# Substitutions in a minibinder against a Nonomuraea anti-sigma factor antagonist

The target is an anti-sigma factor antagonist from Nonomuraea.

Target sequence: MGSVDRTGFSWVVTQSDDAAVMSVMGELDLASVIEFRRGLGQAMANPTPPLVIVDLAAVDFCDSSGLNTLIWAANTVEAAHGHLVLSGTQPRLTRLLRMTGLHKRFRTCESVAAASELLSSPDR

Starting binder sequence: SKKAEEVLEFLEFAAEYAAAGKRPTTKKYAKDFEKLAESFKNKGPKATLKLALKVFKKYAHHPLGFLGKVAVKKLEELAAQ

Co-folded model of the target and the binder:
């Protein structure tokens, strides 16, 4: 299931093993907040507690609203007793997270496959 | 020092990140980070903190305004050592 808005921001939710994969495309900014939240709601619907991979491989820009939205997503999943992993952050976003200290807030993986393996582990 | 290297790295990254942004004022913001990086190399953390506070105020409502806030925080921490 997925969505596209007029700004070109889009998301698709699929399954990988025990986790929902929310694949995101475009920019994470103020214009994409509402659609991102709709997509997260769908990703959290199955399984329960939610295991969510947010695949950022197609996200090329993120501003303060985008960062706040990612923090909101992690908080929301954790409040539902689930786990959220970010995957595939492009080099510039990876550096942004590291240099702002936000890499400490998120579990990250290089790929959806790696994130799926992590969330399928008994030690999660 | 390692902290000084990290602060310079951040300032240069912020200039690069802002320069790649699509917003109308991002090029101007990128130039101001370039000036902060130059100030840090030539004049050190205390002089640069004064400039960073002005840059933060100038762009407080910009979508990338958080970069200025991080710059001020990093410079304050270094200047307090």

All structures and effects on binding are computed predictions, plausible but unmeasured.

## The binder's first helix

Taken on its own, p.Tyr17Ile is predicted to disfavor binding strongly. In the starting design, binder Tyr17 lies against target Phe61, Arg92 and Leu96 and hydrogen-bonds to the backbone of target Cys62. With isoleucine, the binder cannot be placed reliably on the target, so its new contacts are unknown. A short, branched side chain presumably replaces neither the ring's broad surface nor its polar tip.

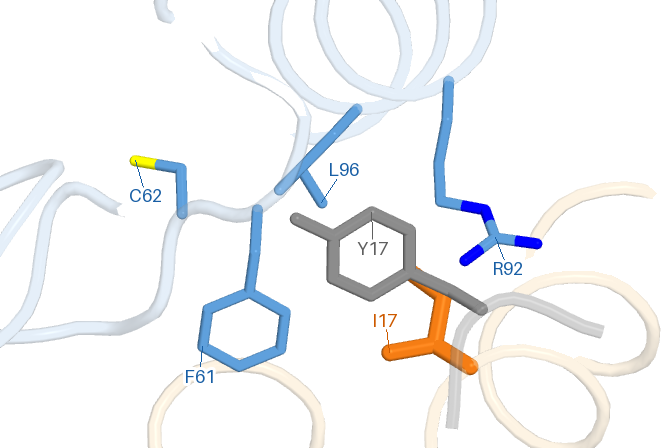
Binder substitution p.Tyr17Ile, with the old side chain in gray, the new one in orange, and target Phe61, Cys62, Arg92 and Leu96 in blue. Throughout, dashed lines are the polar contacts of just the one model drawn; the text follows the consensus of the predictions, so the two can differ.

Carrying p.Glu9Trp, the binder forms a weaker predicted interaction than the current lead, still the starting design. Binder Glu9 makes a salt bridge with target Arg98 and rests on target Met99, whereas tryptophan only grazes Met99. The salt bridge from binder Glu16 to target Arg95 also disappears, so the design seems to give up charge pairing for little packing.

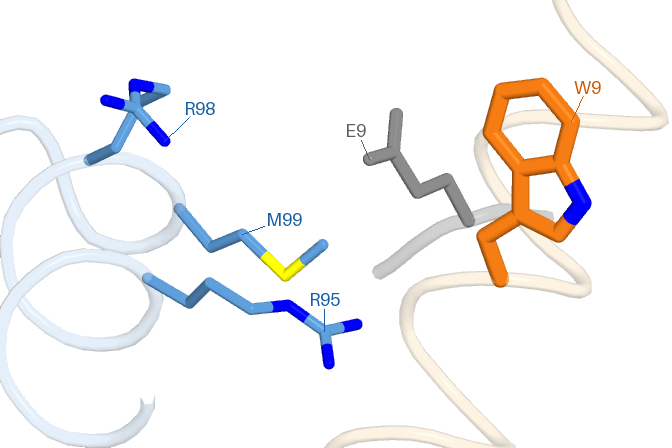
Substitution p.Glu9Trp beside target Arg95, Arg98 and Met99.

Binding is evaluated for p.Phe13Leu, which is predicted to hurt it. Like binder Phe13, leucine contacts target Arg95, Leu96 and Met99, and binder Tyr17 adds packing against target Cys62. The contacts alone do not explain the decline, although leucine may fill the site less fully than a flat ring.

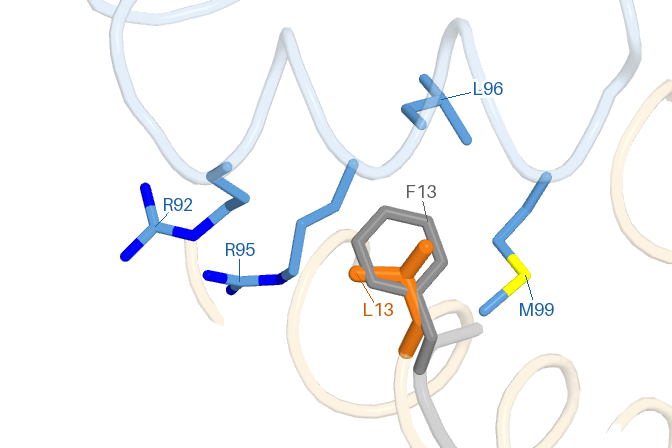
Substitution p.Phe13Leu with target Arg92, Arg95, Leu96 and Met99.

By itself, p.Phe13Trp appears to disfavor binding in the model. Tryptophan keeps phenylalanine's partners. Elsewhere, the backbone of binder Phe66 gains a hydrogen bond to target Ser64, while binder Leu64 loses contact with target Phe61, suggesting that the larger ring shifts how the binder sits.

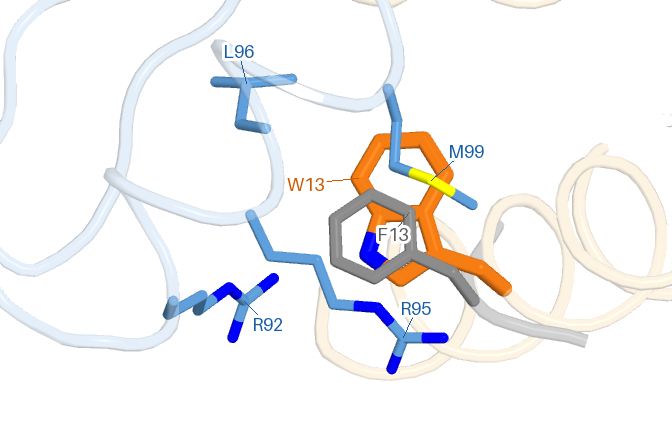
Substitution p.Phe13Trp with target Arg92, Arg95, Leu96 and Met99.

## The binder's fourth helix

With p.Phe66Tyr, the modelled interaction is far weaker than that of the current lead. Binder Phe66 sits among target Asp63, Ser64, Leu67, Leu96 and Thr100. Tyrosine retains these neighbors and adds a hydrogen bond to the backbone of target Cys62, so the contacts give no evident reason for the loss. Removing the hydroxyl from water may cost more than the new bond returns.

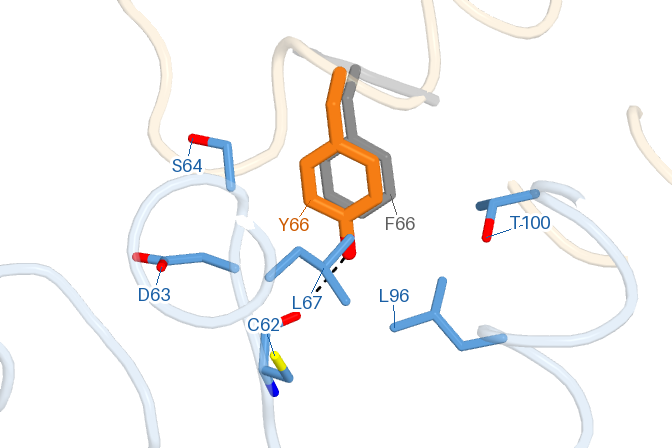
Substitution p.Phe66Tyr among target Cys62, Asp63, Ser64, Leu67, Leu96 and Thr100.

On evaluation, p.Val70Met helps predicted binding. Binder Val70 scarcely reaches target Met99 and Thr100, but methionine settles against Thr100, and binder Ala20 gains contact with target Arg92. The longer, flexible side chain probably spans a gap that valine leaves open. This design becomes the current lead, and Met70 is carried forward.

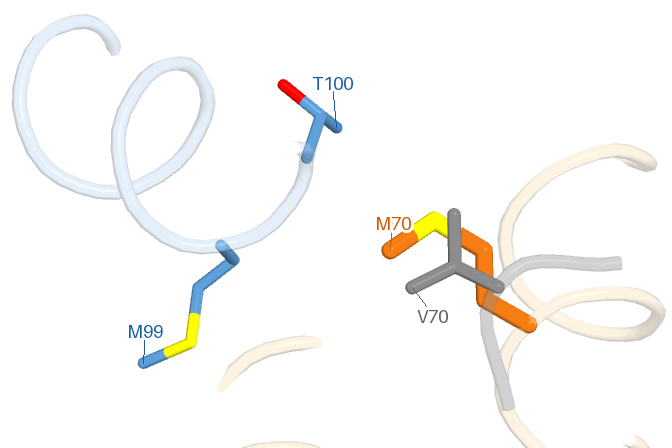
Substitution p.Val70Met beside target Met99 and Thr100.

## The surfaces around target Leu96, Met99 and Phe61

Added to this lead, p.Phe13Met is expected to disfavor binding strongly. Methionine in the binder's first helix still meets target Arg95 and Met99 but loses the ring's contact with target Leu96. Hydrophobic character alone seems insufficient at this position.

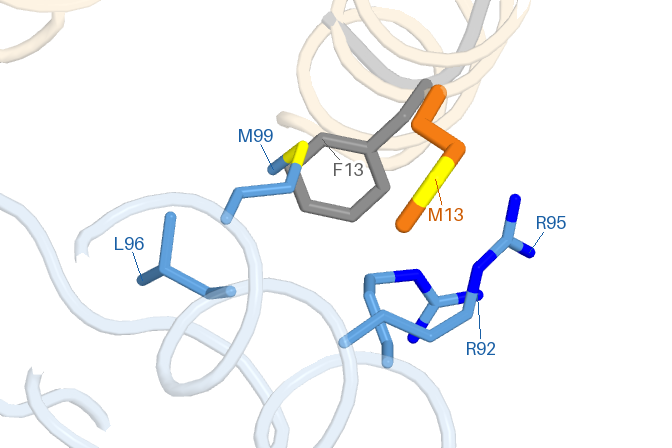
Substitution p.Phe13Met with target Arg92, Arg95, Leu96 and Met99.

Carrying p.Phe13Asp, the binder has a much weaker computed interaction than the current lead. Aspartate stays against target Arg95 and Met99 and forms a salt bridge with Arg95, while the backbone of binder Tyr17 gains a hydrogen bond to target Arg92. However, position 13 loses target Leu96, and binder Glu9 no longer rests on target Met99. The polar gains apparently cannot offset putting a charge where a ring covered nonpolar surface.

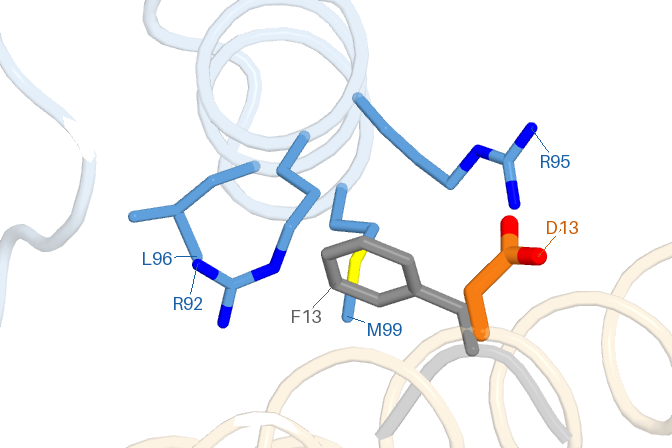
Substitution p.Phe13Asp with target Arg92, Arg95, Leu96 and Met99.

Binding is modelled for p.Leu64Phe, which hurts it greatly. Binder Leu64, in the loop before the fourth helix, lies against target Phe61 and Asp63, as does its replacement. Yet the backbone-to-backbone hydrogen bond between binder Pro63 and target Ser64 breaks, and binder Phe66 loses target Leu67. The added bulk probably displaces the loop.

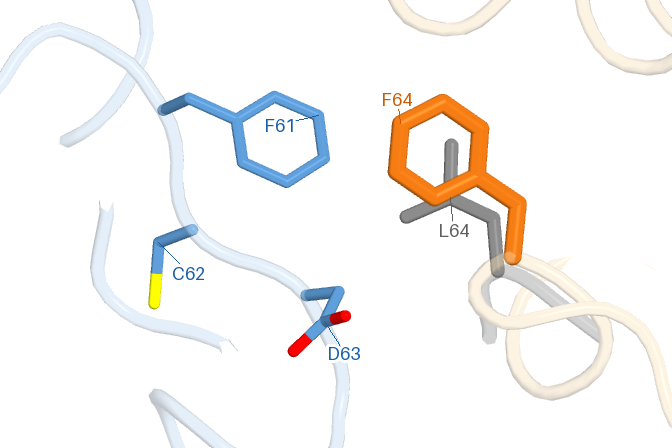
Substitution p.Leu64Phe beside target Phe61, Cys62 and Asp63.

Taken on its own, p.Phe13Ile is predicted to be highly unfavorable for binding. Isoleucine keeps target Arg95 and Met99 but misses Leu96. Binder Tyr17 gains packing with target Cys62, while binder Glu9 loses its packing with target Met99. The replacements at position 13 that lose Leu96 all show large declines, suggesting that this contact matters, although they also share Met70, which the leucine and tryptophan designs lack.

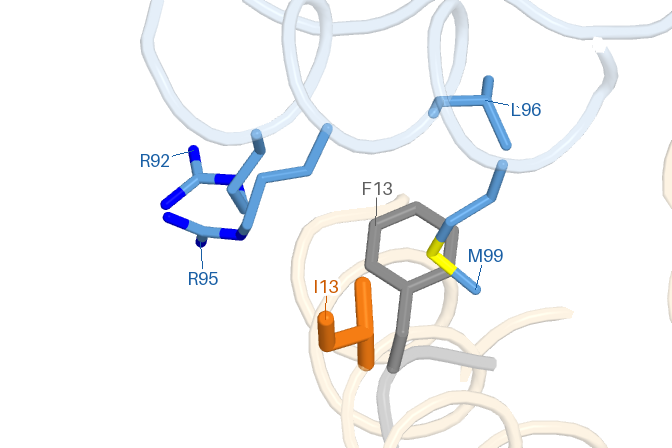
Substitution p.Phe13Ile with target Arg92, Arg95, Leu96 and Met99.

With p.Lys74Met, the expected interaction is weaker than that of the current lead. Binder Lys74, on the fourth helix, hydrogen-bonds to the backbone of target Met99 in the starting design but only brushes that residue in the lead. Methionine makes no stable target contact. So small a change explains little, though lysine's amino group may supply a transient polar attraction.

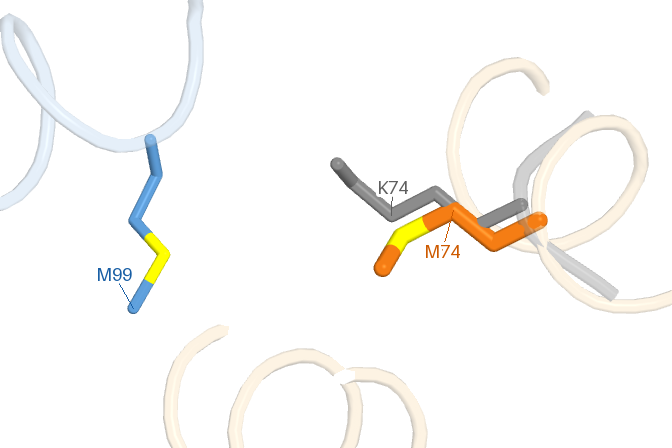
Substitution p.Lys74Met near target Met99.

Evaluation of p.Leu64Val shows a large drop in predicted binding. Valine contacts target Phe61 and Asp63 just as leucine does, leaving the result unexplained by contacts. Its shorter reach, or its branching next to the backbone, may suit the binder loop poorly.

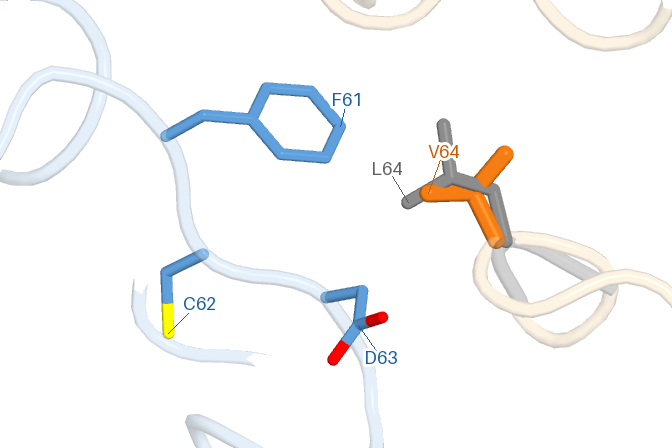
Substitution p.Leu64Val beside target Phe61, Cys62 and Asp63.

## Binder positions outside the contact surface

As a single change to the lead, p.Thr26Ser appears to favor binding in the model. Neither side chain, on the binder's second helix, holds a lasting contact with the target, but binder Ala20 now also meets target Phe61. Any effect is probably indirect, with the loss of a methyl group perhaps letting the helices settle differently. The design with Ser26 and Met70 becomes the current lead.

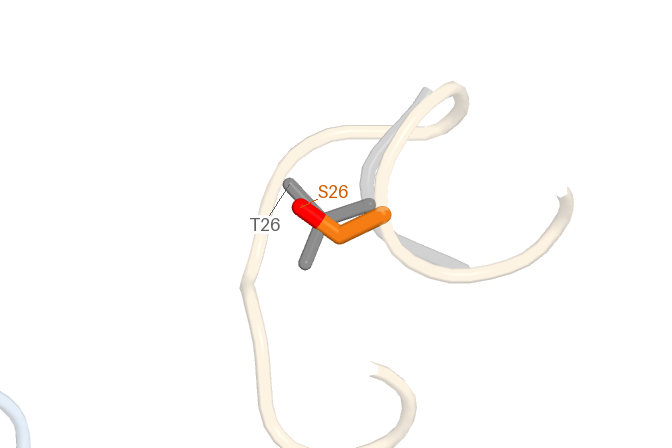
Substitution p.Thr26Ser, with no target residue close enough to draw.

Carrying p.Lys3Glu, the binder forms a predicted interaction that roughly matches that of the current lead. Position 3 lies near the start of the binder's first helix, where neither residue engages the target steadily, which may be why reversing the charge matters little. The substitution is not kept.

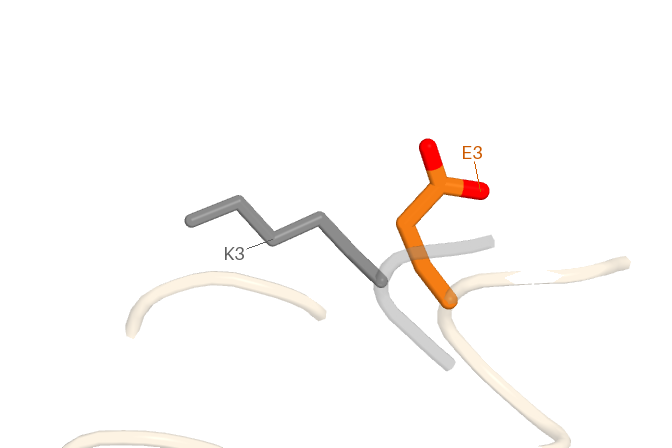
Substitution p.Lys3Glu, with no target residue within drawing range.

## The target backbone from Phe61 to Ser64

Binding is computed for p.Leu64Asp, which hurts it severely. Aspartate trades leucine's packing against target Phe61 and Asp63 for a hydrogen bond to the backbone of target Ser64. Binder Pro63 loses its backbone-to-backbone bond with that serine, and binder Ala20 parts from target Arg92. The carboxylate offers little nonpolar surface and may be repelled by target Asp63. Together with the phenylalanine and valine designs, this suggests a need for both leucine's shape and its hydrophobicity.

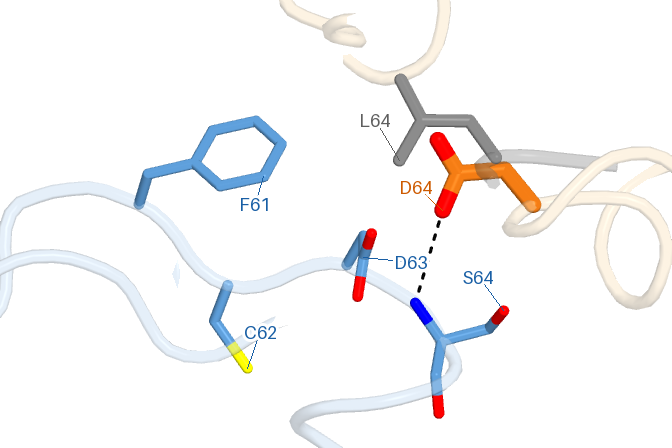
Substitution p.Leu64Asp beside target Phe61, Cys62, Asp63 and Ser64.

Taken alone, p.Tyr17His is predicted to disfavor binding. Histidine preserves tyrosine's packing with target Phe61, Arg92 and Leu96 and its bond to the target Cys62 backbone, and adds a hydrogen bond to Arg92. That arginine gains contact with binder Phe13 but loses binder Ala20. A smaller polar ring seems to reproduce part of tyrosine's role, as isoleucine does not, although the contacts do not clearly explain the remaining deficit.

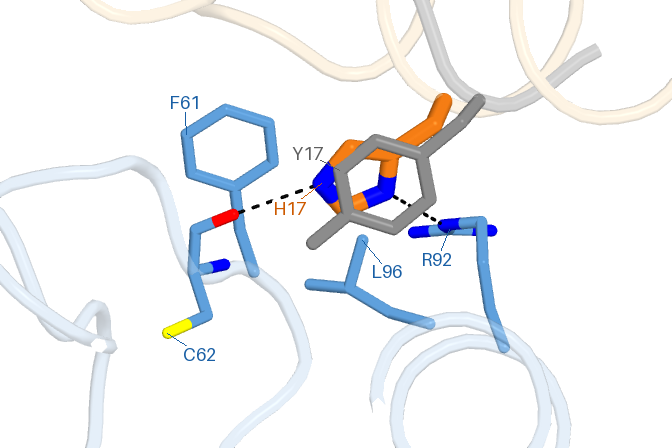
Substitution p.Tyr17His with target Phe61, Cys62, Arg92 and Leu96.

## The whole interface

The best design overall is p.Thr26Ser/p.Val70Met. It is predicted to bind far better than the starting design, and its interface is modelled with confidence.

Final binder sequence: SKKAEEVLEFLEFAAEYAAAGKRPTSKKYAKDFEKLAESFKNKGPKATLKLALKVFKKYAHHPLGFLGKMAVKKLEELAAQ

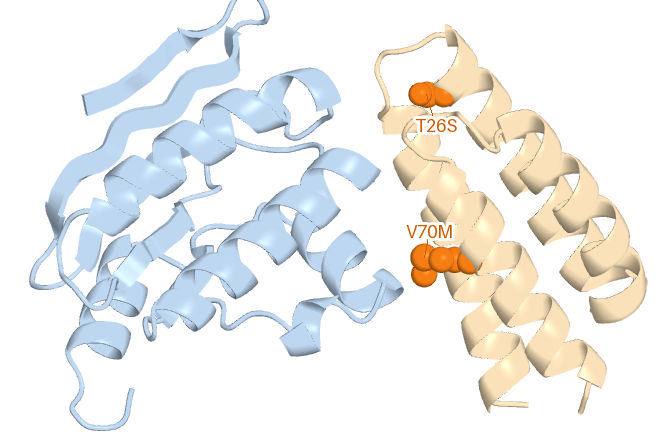
The final complex, with the target in pale blue, the binder in pale orange and the side chains of p.Thr26Ser/p.Val70Met as orange spheres.

The predictions favor a binder that covers target Phe61, Leu67, Leu96 and Met99 with closely fitted, mostly nonpolar side chains. On the binder's first helix, that means phenylalanine at 13, reaching target Leu96, and tyrosine at 17, combining ring packing with a hydrogen bond to the target Cys62 backbone. In the binder loop, leucine is preferred at 64, beside the backbone bond from Pro63 to target Ser64. The fourth helix does best with phenylalanine at 66 and a long, flexible methionine at 70 that reaches target Thr100.

Around this core, the favored design pairs binder Glu16 with target Arg95 and binder Lys22 with target Glu27, although neither position is varied. It also keeps binder Glu9 and Lys74, and has serine at 26, away from the contact surface.

The predictions argue against hydrophobic replacements at binder positions 9 and 74, negative charge or altered size and branching at 13 and 64, a smaller side chain at 17, and a hydroxyl at 66. Among these designs, a new hydrogen bond or salt bridge at a core position never makes up, in predicted binding, for replacing the original side chain.